The target is nucleoside triphosphatase YtkD from Clostridium.

Target sequence: MKIKFYEKNIIENEKLLYAIVVSRYKNKWIFVKHKERNTWEIPAGHREIDEDINLTAKRELFEETGAKEFEILYMYDYSLEIDGKESYAALFFAEIYSLENLPDFEIGEVKEFKDIPKNLTYPSIQPKLFEKIKEELIGSINQIMSERL

Starting nanobody, numbered sequentially along its chain: QVQLVESGGGLVQPGGSLRLSCAASGFTLTPDPVPFVGWFRQAPGQGLEAVAAILTPDDKTYYADSVKGRFTISRDNSKNTLYLQMNSLRAEDTAVYYCAAARSLKAVLRRKFDYWGQGTLVTVSS

Backbone model:
Amino acid sequence: MKIKFYEKNIIENEKLLYAIVVSRYKNKWIFVKHKERNTWEIPAGHREIDEDINLTAKRELFEETGAKEFEILYMYDYSLEIDGKESYAALFFAEIYSLENLPDFEIGEVKEFKDIPKNLTYPSIQPKLFEKIKEELIGSINQIMSERL
Amino acid sequence: QVQLVESGGGLVQPGGSLRLSCAASGFTLTPDPVPFVGWFRQAPGQGLEAVAAILTPDDKTYYADSVKGRFTISRDNSKNTLYLQMNSLRAEDTAVYYCAAARSLKAVLRRKFDYWGQGTLVTVSS
């Protein structure tokens, strides 16, 4: 299994299967639990036919967390290779300002965590996505510490 | 209304120490409610430079190379106050020092800090 990151908007929209939205609310990370699972995951969902991936990210963030007011950034495209088969997805970062009640879809629980939880649905993939976002934020701070503004 | 007020600046000899304070009102300076708090400085004729910061995702402190080992950023949650302890001061540390905060990590990524104090002057001179 191999994961490769690309600059945003490099992969054609039609090839992007998922939007993955690493999300913050009240200075903590948001993870979700499907009604029929006992594991946590990053808010995410499939792109629908003819849907722009940015709309997928916004729609899925609401559906999976109840996020009402938020800002969202398209950060990266990435590829995932398993057994010689390659798939593509888009990685987003969201800052959530308010939540509504959780919509009645696949997600049964939304929870705030100080750091990535241990019991993950996708333990080989989601830590790498989560760390990529954290690395970008830390890299931004390090640049700020070394530059004149 | 959100306000940041710096204090503790003044004249000090090389090798001396000062402690700056930044009192916040209208929001909390601790990393939990705001993801970034920090100190910036501006010397005459120069742009702003970051001095020290605390960032929520890793809850760690960050320092400019020019101040590492000499300056310490800290906070007191009970007083809603950010501090900068400045030791072994040098002439090149002379600047107006500003406290700043960002409401979100997105604001940090965009380098747009939402709140700024009015500044406090530090002069290091014999």
């Amino acid at each position: 299994m191999k994961i490769k990151f690309y600059e945003k908007n490099i992969i054609e929209n039609e090839k992007l299967l998922y939007a993955i939205v690493v999300s913050r609310y009240k200075n903590k990370w948001i993870f979700v639990k499907h009604k029929e699972r006992n594991t946590w995951e990053i808010p995410a969902g499939h792109r629908e036919i003819d849907e722009d991936i940015n709309l997928t990210a916004k729609r899925e963030l609401f559906e999976e967390t109840g996020a009402k007011e938020f800002e969202i950034l398209y950060m990266y495209d990435y590829s995932l290779e398993i057994d010689g088969k390659e798939s593509y997805a888009a990685l987003f970062f969201a800052e959530i300002y308010s939540l509504e009640n959780l919509p009645d879809f696949e997600i049964g629980e939304v929870k705030e965590f100080k750091d990535i939880p241990k019991n993950l649905t996708y333990p080989s993939i989601q830590p790498k996505l989560f760390e990529k976002i954290k690395e970008e934020l830390i890299g931004s701070i390090n640049q700020i510490m070394s530059e004149r503004l | 209304q959100v306000q940041l007020v710096e204090s503790g600046g003044g004249l000090v000899q090389p090798g001396g120490s000062l402690r700056l304070s930044c009192a916040a009102s209208g929001f909390t300076l601790t990393p939990d409610p705001v993801p970034f708090v920090g100190w910036f400085r501006q010397a005459p004729g120069q742009g702003l430079e970051a001095v020290a910061a605390i960032l929520t995702p890793d809850d760690k402190t960050y320092y400019a190379d020019s101040v590492k080992g000499r300056f310490t950023i800290s906070r007191d949650n009970s007083k809603n106050t950010l501090y900068l302890q400045m030791n072994s001061l040098r002439a090149e540390d002379t600047a107006v020092y500003y406290c700043a905060a960002a409401r979100s990590l997105k604001a940090v990524l965009r380098r747009k800090f939402d709140y700024w104090g009015q500044g406090t002057l530090v002069t290091v001179s014999s």

All structures and binding effects described here come from computational prediction rather than measurement.

Problem: What is the verdict on L105→D in the binder's CDR3: tighter, looser or the same binding?

Solution: Looser, by prediction. L105 rests against target R24, F93 and L137, and with aspartate there the binder can no longer be placed with confidence. A short, charged side chain probably pays too much to shed its water beside phenylalanine and leucine. The starting nanobody remains the working design, the one each variant is built on and compared with.

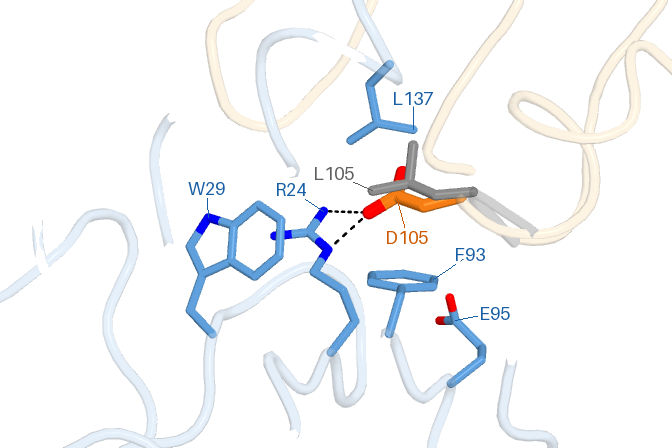
L105→D, with the old side chain in gray, the new one in orange, and target R24, W29, F93, E95 and L137 in blue. These views use one predicted model apiece and draw its polar contacts as dashes; only those that persist from model to model count as bonds in the text.

Problem: Could V108→I in CDR3 weaken the interaction with the target?

Solution: Unlikely; binding is expected to stay similar. Valine and isoleucine both lean on I141 in a target helix, and binder L109 picks up a contact with target L73. Exchanging one branched hydrophobe for another seems to preserve what matters, with no clear reward for the extra carbon. V108 stays.

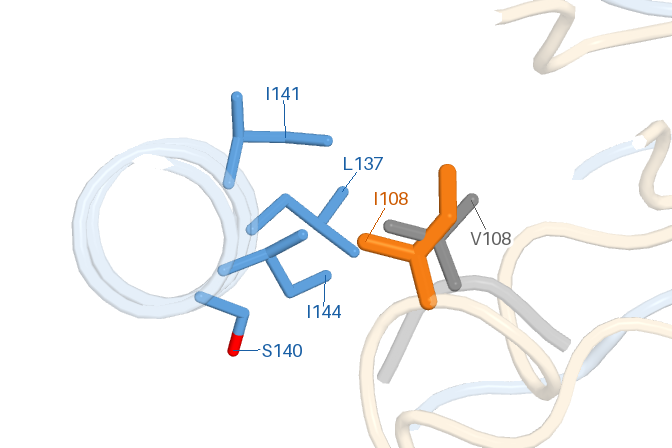
V108→I beside target L137, S140, I141 and I144.

Problem: In which direction does D32→E in CDR1 push binding?

Solution: Nowhere; predicted binding stays put. D32 only grazes target loop residues K26 and N27, and the longer glutamate, with the same charge, just brushes K26. Binder F40 and L109 lose their contacts with target I144 and E136, respectively, at no apparent net cost. The change is not kept.

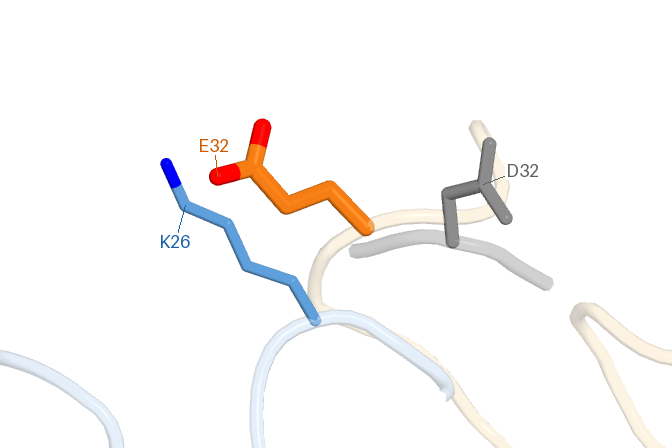
D32→E near target K26, with the old binder overlaid on the new pose.

Problem: At a best estimate, does L105→K in CDR3 strengthen, weaken or preserve binding?

Solution: It weakens binding greatly, by this prediction. Leucine's fit against target R24, F93 and L137 gives way to an uncertain binding arrangement. Lysine would bring a charge into a largely oily patch, and repulsion from target R24 may add to the penalty. The working design keeps L105.

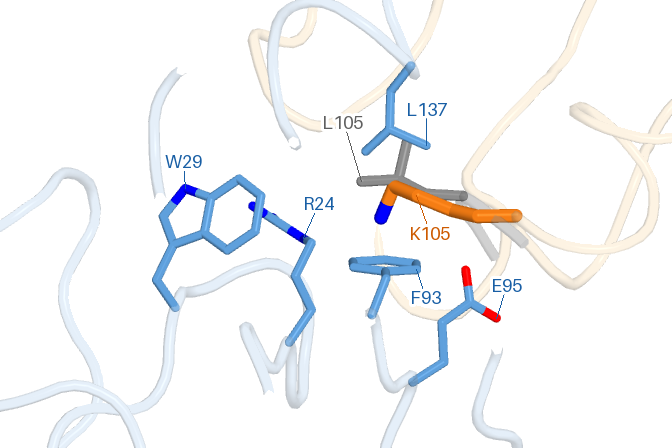
L105→K among target R24, W29, F93, E95 and L137.

Problem: Quick question: does P31→T in CDR1 make the nanobody bind better?

Solution: No, modelled binding stays about the same. The backbone hydrogen bond from P31 to target N27 disappears, and threonine only skims target K26. New backbone hydrogen bonds, from binder V34 to target N27 and binder G47 to target R148, may compensate. P31 stays.

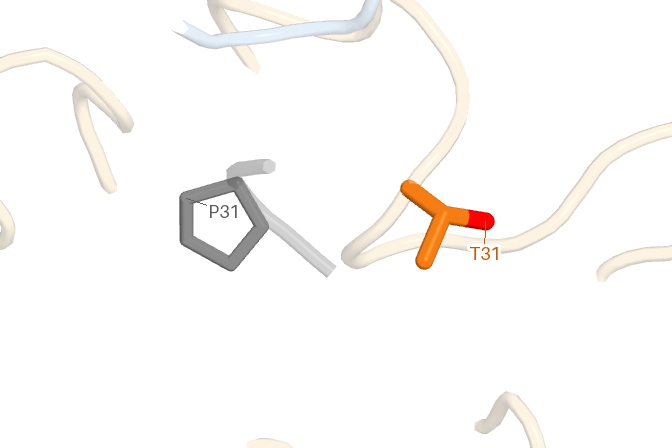
P31→T, with the old binder overlaid on the new pose and no target residue close enough to draw.

Problem: Tighter, looser or the same: what is the verdict on F113→Y in CDR3?

Solution: Looser, the prediction says. F113 lies against target I144, while the tyrosine variant yields no reliable pose. The only addition is a hydroxyl, which may crowd this hydrophobic contact or be buried without a hydrogen-bonding partner. The change is dropped.

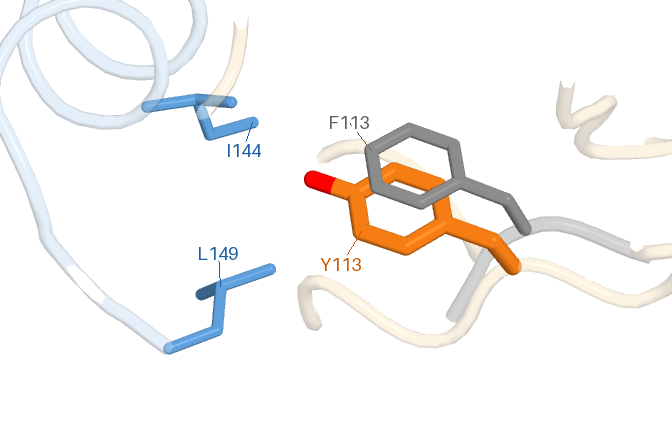
F113→Y beside target I144 and L149.

Problem: Could V34→Y in CDR1 weaken the interaction?

Solution: Unlikely; the computed binding is similar. Neither valine nor tyrosine holds a consistent contact with the target, which probably explains why the large ring is tolerated. Binder D32, G47 and L109 gain contacts with target K26, R148 and L73, respectively, without a clear benefit. V34 stays.

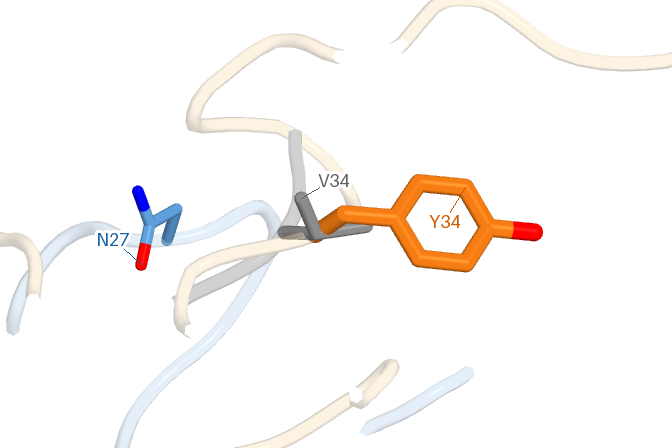
V34→Y near target N27.

Problem: Which way does V108→S in CDR3 push binding?

Solution: Downward, by prediction. Valine sits against target I141, and with serine the binder's placement becomes uncertain. Since isoleucine is tolerated here, the likely problem is trading a branched, oily side chain for a small polar one next to the helix's hydrophobic face. The working design keeps valine.

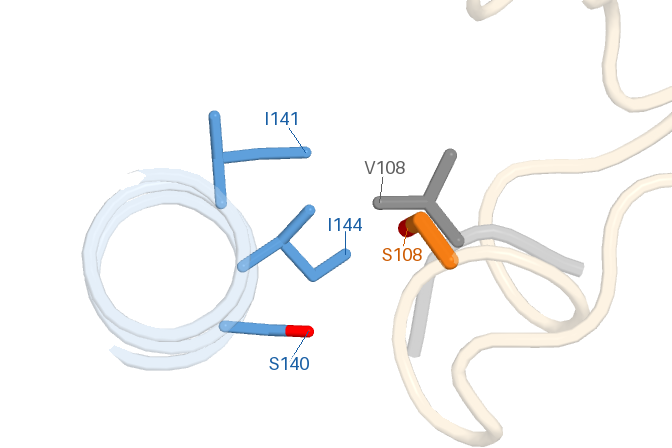
V108→S beside target S140, I141 and I144.

Problem: What is the best estimate for P31→N in CDR1: is binding strengthened, weakened or preserved?

Solution: Preserved, by this prediction. The backbone hydrogen bond to target N27 is lost, and asparagine finds no lasting partner despite its polar amide. No replacement contact appears elsewhere, which suggests that the original bond contributes little. The change is not carried forward.

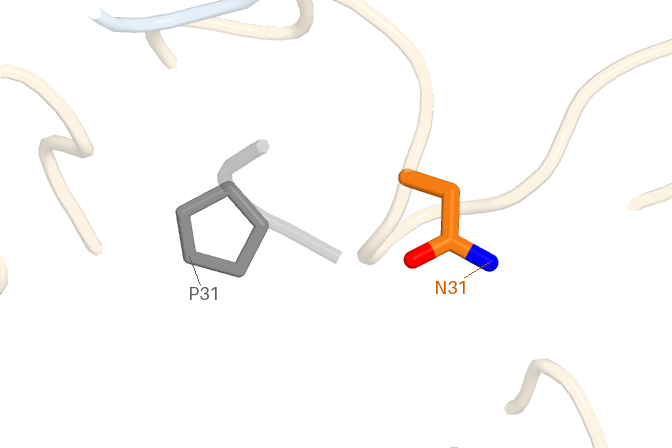
P31→N, with the old binder superimposed on the new pose and no target residue near enough to show.

Problem: Does P31→Y in CDR1 make the nanobody bind the target better?

Solution: No, predicted binding is about the same. Tyrosine also gives up the backbone bond to target N27 and makes no steady contact of its own. With threonine, asparagine and tyrosine all tolerated, this position looks peripheral. P31 remains.

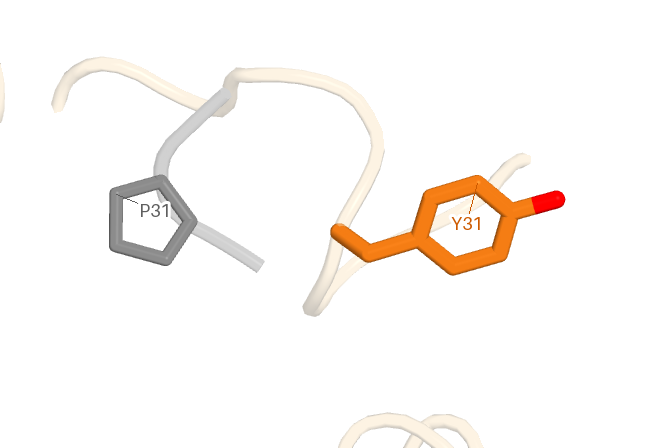
P31→Y, with the old binder laid over the new pose and no target residue within drawing range.

Problem: What is the verdict on R111→Y in CDR3: tighter, looser or the same?

Solution: The same, as modelled. R111 forms a salt bridge with target E147, hydrogen-bonds to target Q143, and lies along Q143 and I144. Tyrosine loses the salt bridge but keeps the rest and adds contact with target S140. Its ring and hydroxyl may offer enough to offset the missing charge pair. R111 stays.

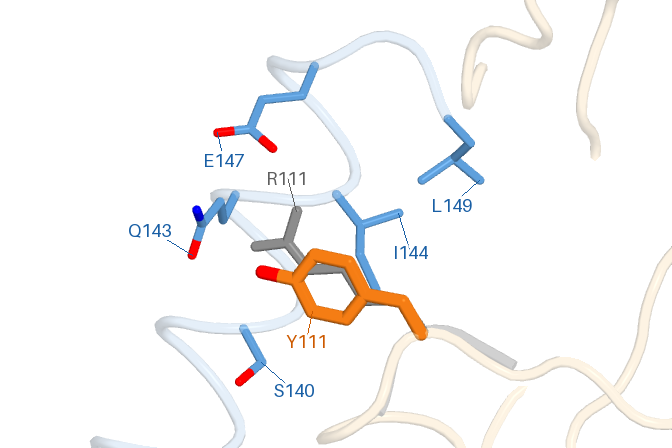
R111→Y among target S140, Q143, I144, E147 and L149.

Problem: Could D32→R in CDR1 weaken the interaction with the target?

Solution: Unlikely; binding is expected to remain similar. Where aspartate lightly brushes target K26 and N27, the longer arginine reaches target Y97, and binder G47 gains a backbone hydrogen bond to target R148. Tolerance of a full charge reversal suggests that little depends on the charge here. The change is set aside.

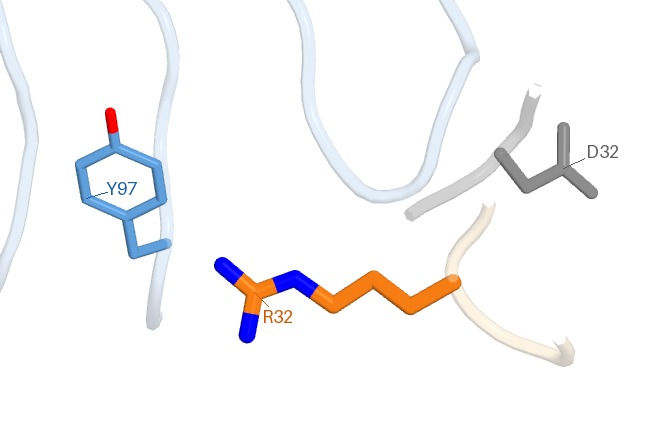
D32→R near target Y97, with the old binder overlaid on the new pose.

Problem: In which direction does L105→P in CDR3 move binding?

Solution: Downward, according to the prediction. Leucine nestles against target R24, F93 and L137, whereas the proline variant has no dependable pose. Proline is uncharged, but it lacks leucine's reach and constrains the backbone. Taken with aspartate and lysine, it suggests that this site needs both nonpolar character and a suitable shape. L105 stays.

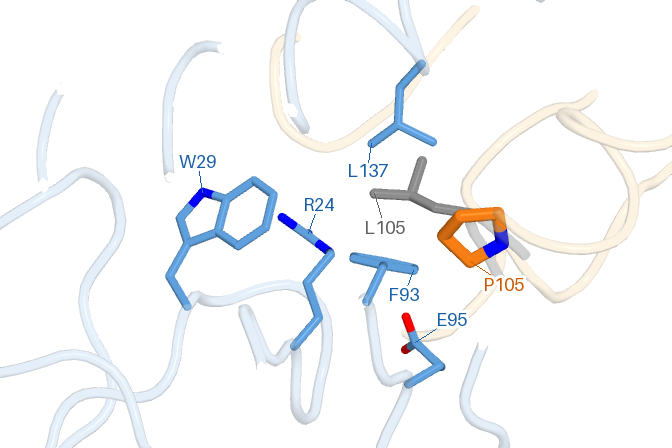
L105→P among target R24, W29, F93, E95 and L137.

Problem: At a best estimate, does P57→D in CDR2 strengthen, weaken or preserve binding?

Solution: It strengthens binding, by this prediction. P57 hardly reaches target R24 and W29, but aspartate forms a salt bridge with R24, on a target strand. Binder L105 also gains contact with target W29, and binder G47 a backbone hydrogen bond to target R148. The likely reason for the gain is that a nearly idle position now complements a target charge while leaving leucine in place. P57→D joins the working design.

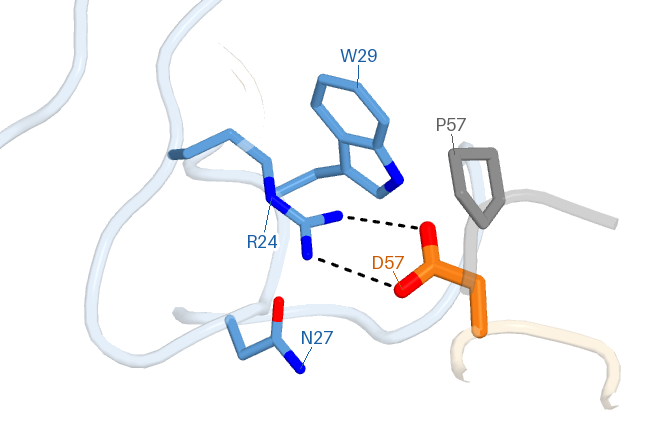
P57→D beside target R24, N27 and W29, with the old binder overlaid on the new pose.

Problem: Quick question: with D57 in place, does P35→A in CDR1 improve binding?

Solution: No, computed binding stays about the same. P35 rests on target N27, which the smaller alanine only grazes. Binder R103, K106 and R110 gain contacts with target N27, E95 and E71, respectively, while binder F40, G47 and L105 lose theirs with target I144, R148 and W29. These shifts may roughly cancel. P35 stays.

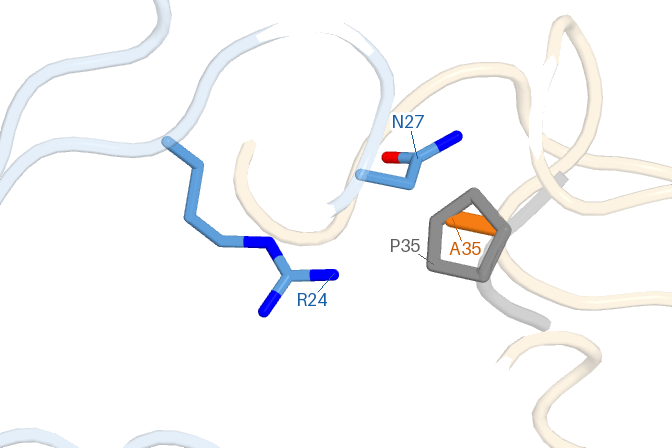
P35→A near target R24 and N27.

Problem: Tighter, looser or the same: what is the verdict on D32→Q in CDR1?

Solution: The same, by prediction. In the current working design, D32 forms a salt bridge with target K114. Neutral glutamine trades it for contact with target Y97, and binder P33 settles against target N27. As with glutamate and arginine, the position appears able to switch partners at little cost. The change is not kept.

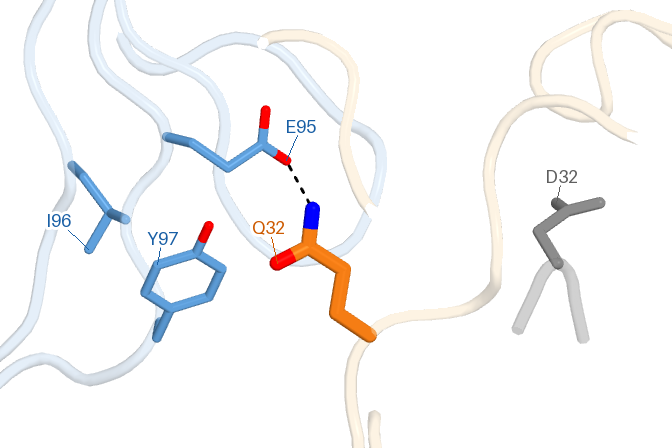
D32→Q near target E95, I96 and Y97, with the old binder superimposed on the new pose.

Problem: Could K106→I in CDR3 weaken the interaction with the target?

Solution: Unlikely; it is predicted to strengthen it greatly. K106 lies against target E71 and L73 and forms a salt bridge with E71. Isoleucine spreads its contacts across the target's strands, touching E71, I72, L73, F93 and E95, while binder R110 takes over the salt bridge. A branched hydrophobe probably fits this surface better, especially when another residue can pair with the acid.

Elsewhere, binder Y62 gains contact with target N142, and binder R111 hydrogen-bonds to target S140. Binder F40, L105 and V108 lose their contacts with target I144, W29 and I141, respectively. K106→I joins the working design.

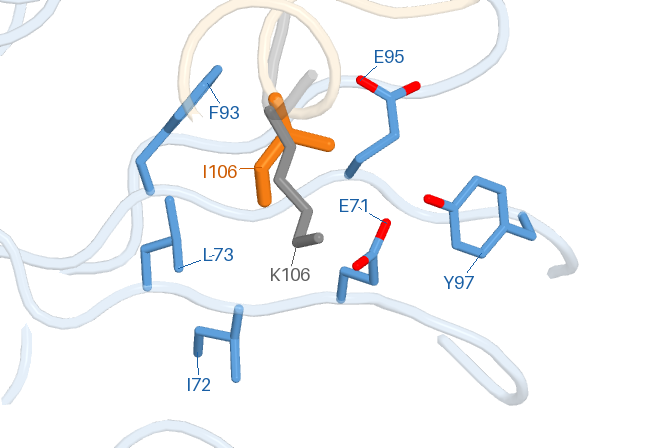
K106→I among target E71, I72, L73, F93, E95 and Y97.

The best design overall carries P57→D/K106→I. It has a confidently modelled interface and is predicted to bind far better than the starting nanobody.

Final sequence: QVQLVESGGGLVQPGGSLRLSCAASGFTLTPDPVPFVGWFRQAPGQGLEAVAAILTDDDKTYYADSVKGRFTISRDNSKNTLYLQMNSLRAEDTAVYYCAAARSLIAVLRRKFDYWGQGTLVTVSS

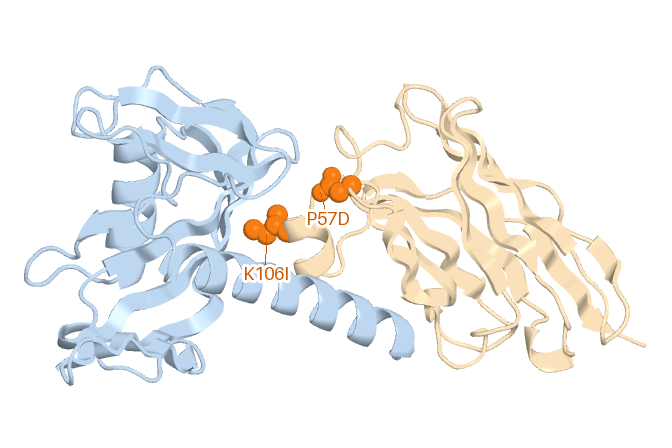
The whole final complex, with the target in pale blue, the binder in pale orange and the side chains of P57→D/K106→I as orange spheres.

For this target, the predictions favor a hydrophobic CDR3 spanning the strands and the neighboring helix. Binder L105 and L109 cover target F93 and L137, binder I106 covers the strand surface around target L73, and binder F113 meets target I144. Binder F36, A50, L55 and Y62 extend that coverage along target I141, I144 and M145.

Around this core, they favor complementary charges, most clearly an aspartate at binder position 57 facing target R24. Binder E49, R110 and R111 pair with target R148, E71 and E147, respectively, although 49 and 110 are untested and tyrosine does about as well at 111. The changes tried at CDR1 positions 31, 32, 34 and 35 make little predicted difference.

The predictions argue against a charge or proline at binder position 105, tyrosine in place of F113, and serine in place of a branched hydrophobe at 108, all tested in the starting nanobody. Overall, they favor well-fitting nonpolar side chains on the target's oily patches, with charges placed alongside where they can reach a partner.